# An antibody Fv against a plastocyanin-like domain

The target, a plastocyanin-like domain-containing protein from Acetobacter orientalis: MGHHTGPIDQAVPPATPSTAPPLLQVDDPGPPPLNVENQNIAAMPTDRLGSPGDGLEHNGRRVLTYKQLRATRPGTDPRPPTREIILHLTGNMERYIWGFNGRKFSESGPIRLKKNERVRFTLINDTMMEHPIHLHGMWSELENGQGAYQPYKHTIIAQPGSKLSYLVTADAPGMWAYHCHLMLHMDQGMFRTVIVA

The starting Fv: VH: QVQLQESGPGLVKPSETLSLTCAVSGYSISGGYYWGWIRQPPGKGLEWIGSIYHNGKTYYNPSLKSRVTISVDTSKNQFSLKLSSVTAADTAVYYCAGARRDESYFGNWGQGTLVTVSS VL: QSVLTQPPSVSAAPGQKVTISCSGSSSEFRDAFVSWYQQLPGTAPKLLIYDNNKRASGIPDRFSGSKSGTSATLGITGLQTGDEADYYCGTIDISANTVFGGGTKLEIK

Folding the sequences together gives this model.
Amino acid sequence: MGHHTGPIDQAVPPATPSTAPPLLQVDDPGPPPLNVENQNIAAMPTDRLGSPGDGLEHNGRRVLTYKQLRATRPGTDPRPPTREIILHLTGNMERYIWGFNGRKFSESGPIRLKKNERVRFTLINDTMMEHPIHLHGMWSELENGQGAYQPYKHTIIAQPGSKLSYLVTADAPGMWAYHCHLMLHMDQGMFRTVIVA
Amino acid sequence: QVQLQESGPGLVKPSETLSLTCAVSGYSISGGYYWGWIRQPPGKGLEWIGSIYHNGKTYYNPSLKSRVTISVDTSKNQFSLKLSSVTAADTAVYYCAGARRDESYFGNWGQGTLVTVSS
Amino acid sequence: QSVLTQPPSVSAAPGQKVTISCSGSSSEFRDAFVSWYQQLPGTAPKLLIYDNNKRASGIPDRFSGSKSGTSATLGITGLQTGDEADYYCGTIDISANTVFGGGTKLEIK
Repeated sequence: MGHHTGPIDQAVPPATPSTAPPLLQVDDPGPPPLNVENQNIAAMPTDRLGSPGDGLEHNGRRVLTYKQLRATRPGTDPRPPTREIILHLTGNMERYIWGFNGRKFSESGPIRLKKNERVRFTLINDTMMEHPIHLHGMWSELENGQGAYQPYKHTIIAQPGSKLSYLVTADAPGMWAYHCHLMLHMDQGMFRTVIVA
Repeated sequence: QVQLQESGPGLVKPSETLSLTCAVSGYSISGGYYWGWIRQPPGKGLEWIGSIYHNGKTYYNPSLKSRVTISVDTSKNQFSLKLSSVTAADTAVYYCAGARRDESYFGNWGQGTLVTVSS
Repeated sequence: QSVLTQPPSVSAAPGQKVTISCSGSSSEFRDAFVSWYQQLPGTAPKLLIYDNNKRASGIPDRFSGSKSGTSATLGITGLQTGDEADYYCGTIDISANTVFGGGTKLEIK
């Protein structure tokens, strides 16, 4: 059985093999290749939670950023995630091809969650456009550094070239849509089914 | 699990070329990692030497760039370091390490190999 | 070229808490993801914290990370003698260049 607390921290042999924190299983297909469908892949992703977004940075007004968002009450699920799903937002605007992990919806299977599983979704926007990503049926808890007061959102905007994460508790059984909220991107392949069973 | 192992001579004479190889196992070297070399002189901190992506693109520490060549051999699943014109200041433990393209850190490290530059 | 500055050493008694700072010299550090490594004597560095505040697999929750602006902090609570090590912050920037801090020696008294 895997451990996320180092074995050195466990000093009690009969009570352990493991009372360590749950292991984090990472589902990551790796970065998509450069090709006609997946252009503009940045060398490394950046943290843009403190960015107001393109076109708002220089207007002379205070703009609320994702890093500044804070819930008024602590969240209802304090559990750390036991799984991380990494999704690269990919596409070629000139070819009208959009997808996750270099694949259109028609080339992909569903994202499967166990009921009550607490999962981290990590979006890496390998494109030059903002993508508002929406998960139906369940909240997305933005990991913006606010800890227990991290905000609950139903749509998370991934800025170009950025990486961000949010937590989902899979508390709604069923089949749910997961997609870019820009209709053309959804229609051209930036869509998945999320199954909670 | 990605595993990395340095190999090469532990003793190099001044003015010669330090040459090390890192064997990668448990993962294809073409699989979207930056493959890096980091060194640590005795009693001192970590110094990044350079990295290579599987497509041959290299990234070098500006302070060392004129003396460094990093290459990849996909058929052997290995990458290599050559550091020319060495002096005693190049005596260090040399680590190879891997960083996935989407991670801003080296998550996998070799055990390190001491290279001594001495007459 | 960016520079990451750490204090050369910190010390505390077992059971106490310490923090280790990492300050970037460049505004580009604001958008960087910071990592923290532990290096026990005679061993390779081991990842503790990635993406500013996330614990690597198997790392206990008494290790924590945070970042504000160009400054990052590693926190360690419930200090144990086995925590005596060198600690490094680092990042791989948007151009795939790597920067490490100078390292901080943690001494448990």

The site combined loops, including Asp28, Pro31 and the stretch from Ile41 to Asp47, with strands bearing Ile86, His88, Arg120 and Lys163. Antibody residues are marked heavy or light and numbered sequentially along each chain; unmarked residues are the target's. Each round was judged against the incumbent, the best design so far. All structures and binding outcomes here came from computation, and none from measurement.

## The heavy-chain loops

Round 1 made the swap heavy Glu103→Gln, at a residue that only grazed Met44 and Lys163. Predicted binding was stronger, and the variant became the incumbent. The glutamine stayed peripheral, but heavy Arg101 gained a hydrogen bond to the Pro32 backbone and contact with Leu34. Removing a charge may have let the loop settle differently.

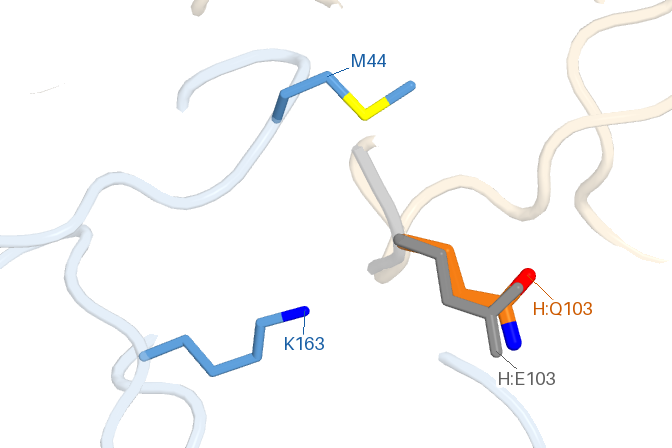
Heavy Glu103→Gln beside Met44 and Lys163, with the old side chain gray, the new one orange and target residues blue. Dashes in these pictures mark polar contacts in a single prediction; the description keeps to bonds found in a majority of the models.

Round 2 tried heavy Tyr34→Lys, replacing a ring that lay against Met44 and hydrogen-bonded to the Ala43 backbone. Computed binding was about the same, so the incumbent stayed. The lysine found no steady partner, but in a shifted pose heavy Tyr33 reached Gly30 and Pro31, perhaps compensating.

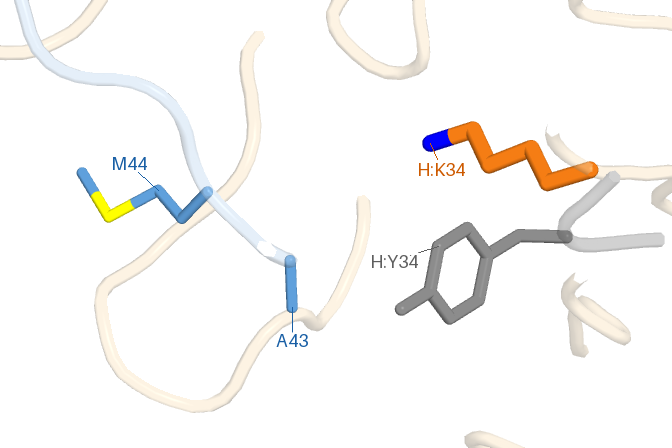
Heavy Tyr34→Lys with Ala43 and Met44.

Round 3 combined heavy Gly32→Val and Asp102→Ile with light Asp93→Met and Ile94→Leu. Heavy Asp102 had hydrogen-bonded to His88 while sitting near the like-charged Asp28, light Ile94 had touched Ala43 and Thr46, and the others were marginal. Predicted affinity held level, and nothing was kept. Heavy Val32 met Pro31 and heavy Ile102 met Ile86 and Ile124, but lost hydrogen bonds may have offset this nonpolar packing.

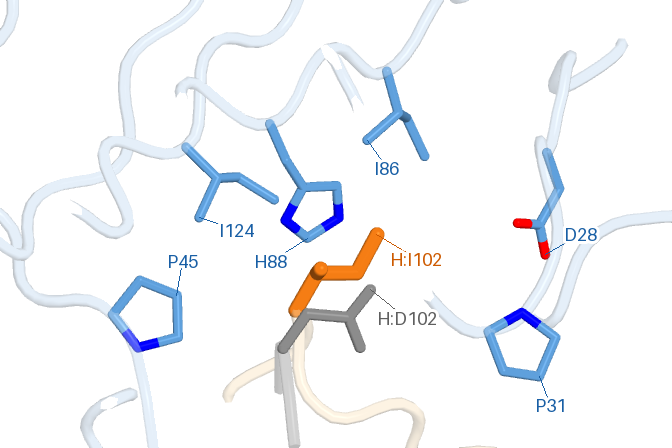
Heavy Asp102→Ile among Asp28, Ile86, His88 and Ile124.

## The light chain opposite Lys163

In round 4, light Asp51→Leu replaced the aspartate that formed a salt bridge with Lys163. Predicted affinity decreased sharply, and the swap was dropped. No reliable pose emerged. Leucine is close to aspartate in size but offers nothing to a lysine's positive charge.

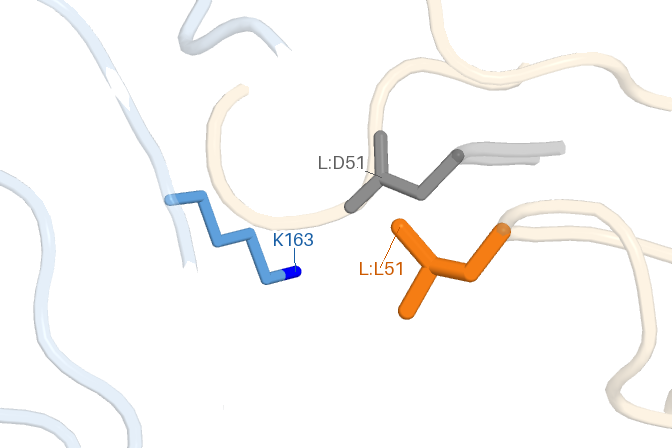
Light Asp51→Leu with Lys163.

Round 5 changed the same salt-bridging residue, with light Asp51→Gln. This variant was also predicted to bind far more weakly and was discarded, again without a dependable pose. Since a polar amide could not stand in, the position probably needed the negative charge, the short reach of aspartate, or both.

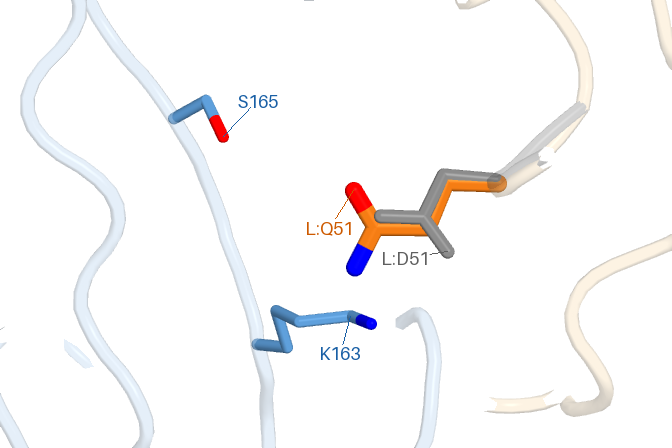
Light Asp51→Gln near Lys163 and Ser165, with the variant laid onto the earlier design's pose.

## CDR-L3 and its neighbors along Met44

Round 6 paired light Ile92→Phe with light Ile94→Met. The first isoleucine had rested on Met44; the second had touched Thr46 and made a backbone hydrogen bond with Ala43. The pair was predicted to stabilize the complex and was carried forward. Light Phe92 still covered Met44, light Met94 reached Ala42, and light Lys67 gained a salt bridge to Asp47. The loops may have seated better, though neither swap could be credited alone.

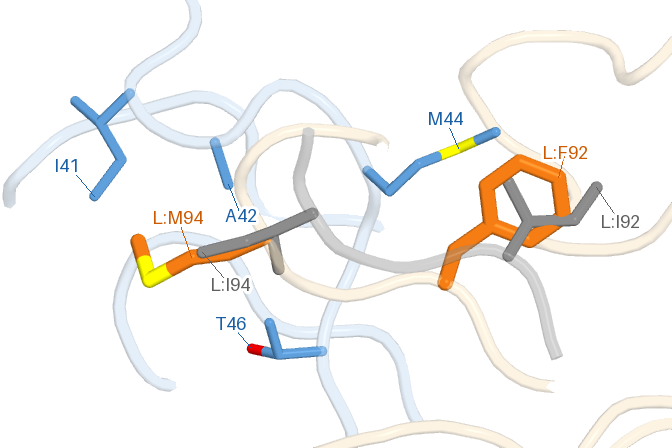
Light Ile92→Phe and Ile94→Met with Ile41, Ala42, Met44 and Thr46.

Round 7 followed with light Met94→Ser, removing the side chain that met Ala42. Computed binding scarcely moved, and methionine was retained. The serine made backbone hydrogen bonds with Ala43 and Met44, suggesting that a large side chain was unnecessary here.

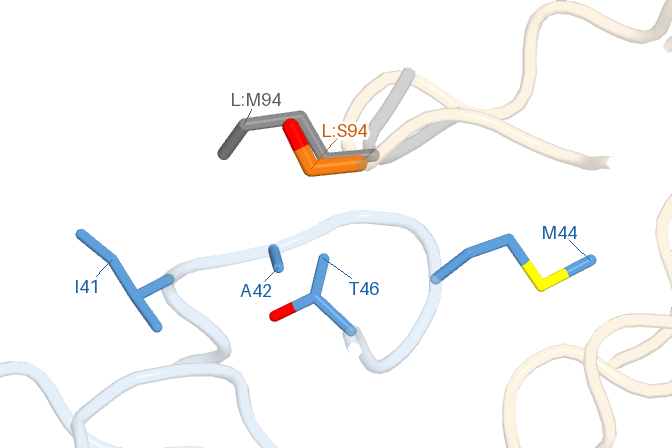
Light Met94→Ser with Ile41, Ala42, Met44 and Thr46.

Round 8 brought heavy Tyr34→Gly and Asp102→Asn together with light Phe33→Leu and Ala96→Gln. The tyrosine had held Ala43 and Met44, the aspartate His88 and Lys163, and the phenylalanine Pro45 through Asp47 plus Lys163; the alanine was peripheral. Predicted binding was much weaker, and the set was rejected. The pose moved: light Gln96 reached Met44, but light Leu33 kept only Lys163, and both new heavy residues largely disengaged. Losing both rings together may have left this target loop poorly supported.

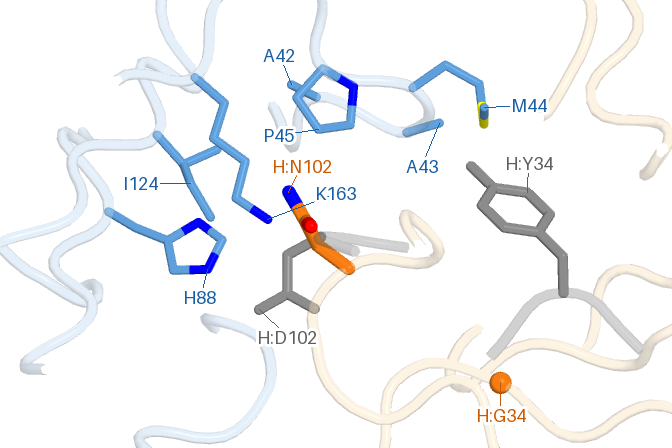
Heavy Asp102→Asn and Tyr34→Gly with Ala43, Met44, His88 and Lys163.

## CDR-H3 between Asp28 and Lys163

Round 9 joined heavy Asp102→Ser, at the residue bonded to His88 near Asp28, to light Phe92→Thr, Met94→Asn and Ala96→Gly, whose originals lined Ala42 through Met44. Predicted affinity was essentially unchanged, leaving the incumbent in place. In a shifted pose, heavy Ser102 hydrogen-bonded to Asp28 and light Thr92 still met Met44. Relief of charge repulsion may have been balanced by heavy Arg100 and Arg101 leaving Pro31.

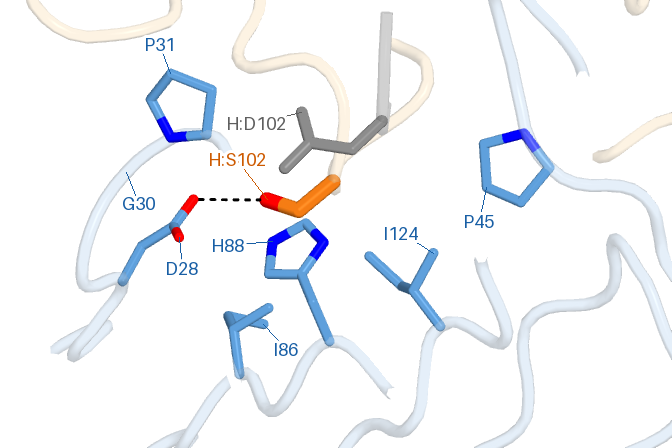
Heavy Asp102→Ser with Asp28, Pro31, Ile86 and His88.

Round 10 comprised heavy Arg101→Ser and Asp102→Ala with light Arg30→Tyr and Phe33→Met. The heavy pair had engaged Pro31, Pro32, Leu34, His88 and Lys163; light Phe33 had spanned Pro45 through Asp47, which light Arg30 merely brushed. Computed binding went down, and the incumbent stood. Heavy Ser101 made little contact, light Met33 missed Pro45, and the altered pose drew heavy Tyr34 off Ala43 and Met44. These losses plausibly outweighed heavy Ala102's new backbone bond to Asp28.

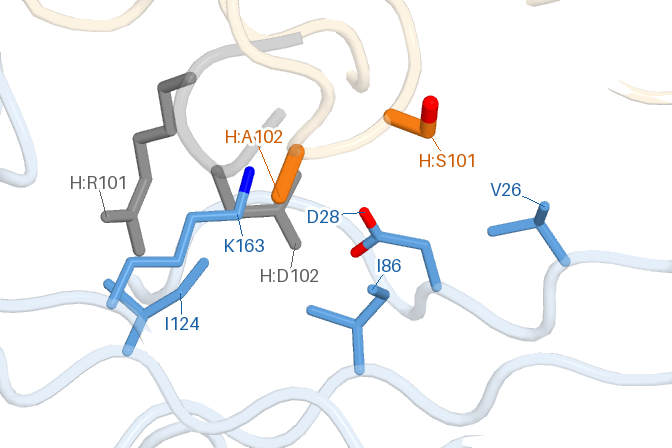
Heavy Asp102→Ala and Arg101→Ser near Val26, Asp28 and Lys163, with the old binder laid onto the new pose.

Round 11 combined heavy Asp102→Ser with light Asp31→Gly, Asp93→Val and Met94→Ser. Heavy Asp102 still faced Asp28, light Asp31 bonded to Asp47 through its backbone, light Asp93 skimmed Met44, and light Met94 touched Ala42. The variant was predicted to bind more tightly and became the incumbent. Heavy Ser102 hydrogen-bonded to Asp28 and touched Ile86, while light Gly31 preserved the backbone bond. As the pose shifted, heavy Arg101 reached the Ala42 and Ala43 backbones. Shedding acids near Asp28 and Asp47 probably helped, but the gain belonged to the whole set.

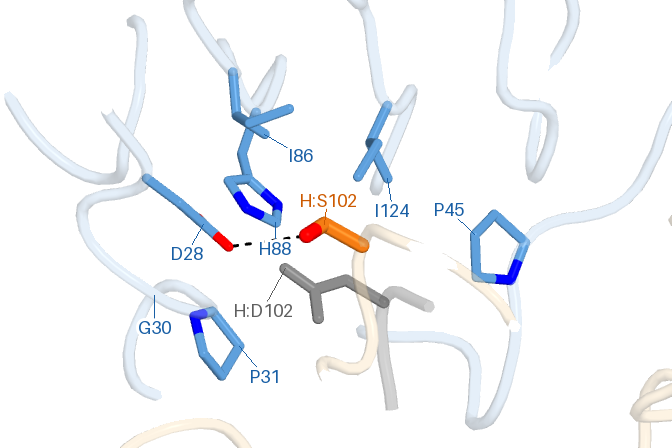
Heavy Asp102→Ser with Asp28, Ile86, His88 and Ile124.

Round 12 introduced heavy Ser104→Arg and light Gly31→Pro, Asp51→Gly and Ser95→Asp. Heavy Ser104 and light Asp51 had both held Lys163, light Gly31 had bonded to Asp47, and light Ser95 had grazed Ala43. The set was predicted to destabilize the complex severely and was abandoned. No credible pose was found. Given rounds 4 and 5, losing light Asp51 may have sufficed, and an arginine beside Lys163 could have added repulsion.

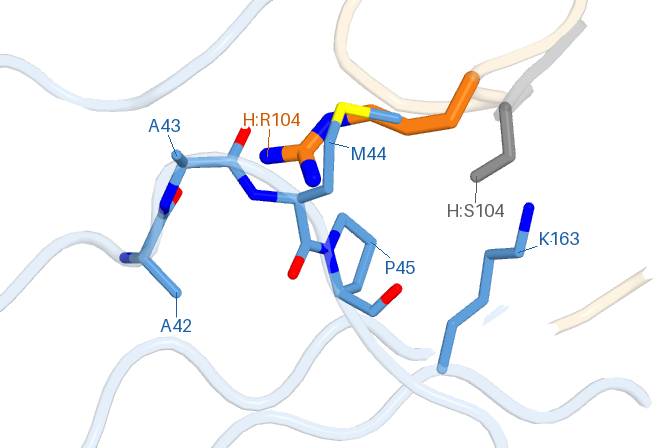
Heavy Ser104→Arg near Met44, Pro45 and Lys163, with the variant laid onto the earlier design's pose.

Round 13 tested heavy Arg101→Phe with light Tyr50→Asp. The arginine had bonded to the Ala42 and Ala43 backbones and paired with Asp126; the framework tyrosine had hydrogen-bonded to Arg120. Computed binding fell steeply, and neither swap was kept. In a displaced pose, heavy Phe101 lay against Pro31, Ile41, Ala43 and His88, light Asp50 had no stable partner, and heavy Ser102 lost Asp28. Nonpolar packing apparently could not replace the polar network.

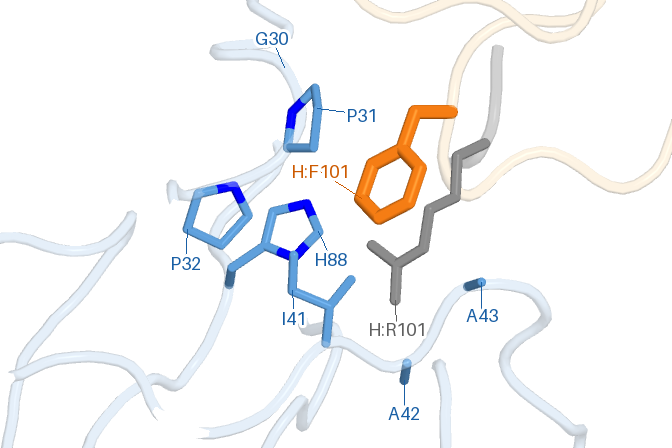
Heavy Arg101→Phe among Pro31, Ile41, Ala43 and His88.

## Around the light-chain face

Round 14 made light Ser57→Phe and Val93→Tyr. The serine had touched Leu23 and hydrogen-bonded to the Leu24 backbone; the valine had hardly reached Met44. Predicted binding stayed similar, and the incumbent remained. Light Phe57 kept Leu23 but lost the hydrogen bond, and light Tyr93 stayed marginal, so both positions appeared tolerant.

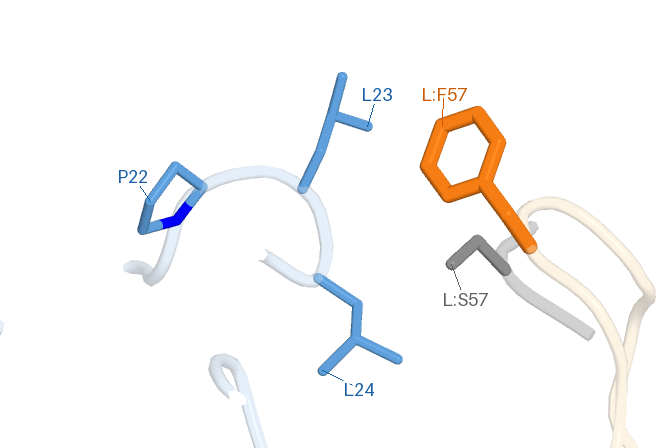
Light Ser57→Phe with Pro22, Leu23 and Leu24.

Round 15 grouped heavy Tyr34→Asp and Ser102→Ala with light Phe33→Tyr and Asn52→Phe. Heavy Tyr34, heavy Ser102 and light Asn52 had hydrogen-bonded to Ala43, Asp28 and Asp47, respectively, and light Phe33 had covered Thr46, Asp47 and Lys163. Predicted affinity decreased greatly, and the set was dropped. Light Tyr33 kept its packing and added a bond to the Lys163 backbone, but the pose shifted and the other replacements lost their hydrogen bonds, the likelier cause.

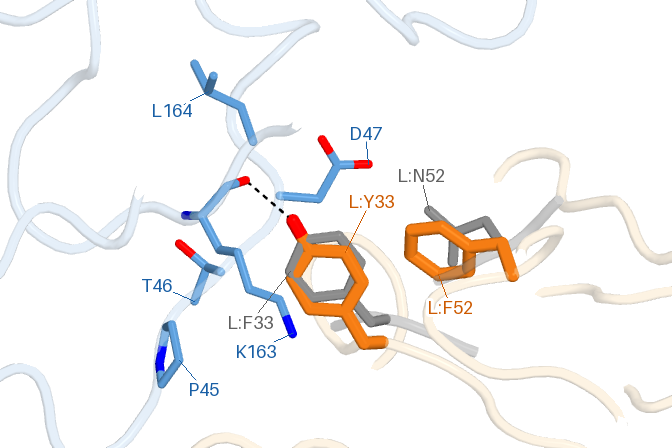
Light Phe33→Tyr and Asn52→Phe with Thr46, Asp47 and Lys163.

Round 16 changed only light Phe92→Val, at the ring resting on Met44. Computed binding was comparable, and phenylalanine stayed. Valine also met Met44, while light Tyr50 gained contacts with Leu24 and Glu84. An aromatic ring seemed optional here.

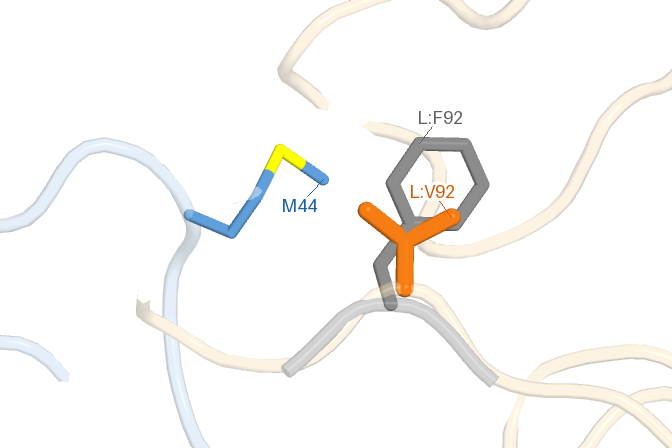
Light Phe92→Val with Met44.

Round 17 combined heavy Tyr34→Arg and Tyr59→Phe with light Lys54→Ala and Ala96→Pro. Heavy Tyr34 had held Ala43 and Met44, light Lys54 had lain against Arg120 and Glu143, and the others had skimmed Ala43. Predicted binding was far weaker, and the incumbent survived. Without a trustworthy pose, no contacts could explain the loss.

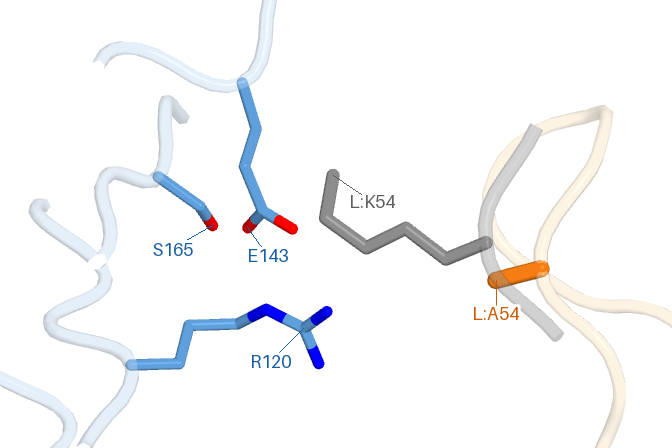
Light Lys54→Ala with Arg120, Glu143 and Ser165.

## What the target wanted

The best design overall came from round 11: VH: QVQLQESGPGLVKPSETLSLTCAVSGYSISGGYYWGWIRQPPGKGLEWIGSIYHNGKTYYNPSLKSRVTISVDTSKNQFSLKLSSVTAADTAVYYCAGARRSQSYFGNWGQGTLVTVSS VL: QSVLTQPPSVSAAPGQKVTISCSGSSSEFRGAFVSWYQQLPGTAPKLLIYDNNKRASGIPDRFSGSKSGTSATLGITGLQTGDEADYYCGTFVSSANTVFGGGTKLEIK

It carried heavy Asp102→Ser and Glu103→Gln with light Asp31→Gly, Ile92→Phe, Asp93→Val and Ile94→Ser. It was predicted to bind far more tightly than the start, through a confidently modelled interface.

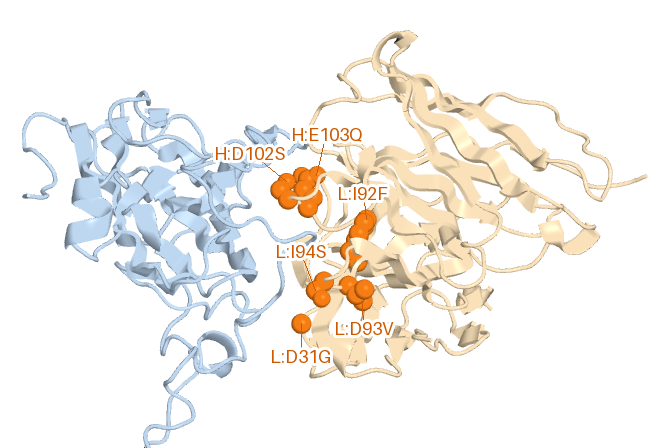
The final complex, with the target pale blue, the binder pale orange and side chains that differ from the start as orange spheres.

Most clearly, the predictions favored aspartate at light 51, paired with Lys163. They also favored neutral polar residues at heavy 102 and 103, with serine at 102 bonding to Asp28. Less certainly, since these changed only alongside other swaps, they supported heavy Arg101 against Ala42, Ala43 and Asp126, an aromatic ring at light 33 over Thr46 and Asp47, and hydrogen-bonding side chains at heavy 104, light 50 and light 52.

Met44 accepted large or small nonpolar partners at light 92, and light 57, 93 and 94 were permissive. The predictions argued against removing Lys163's acidic partner or giving up several polar contacts at once. Surplus acids on the binder looked unhelpful, but that did not extend to one in a salt bridge.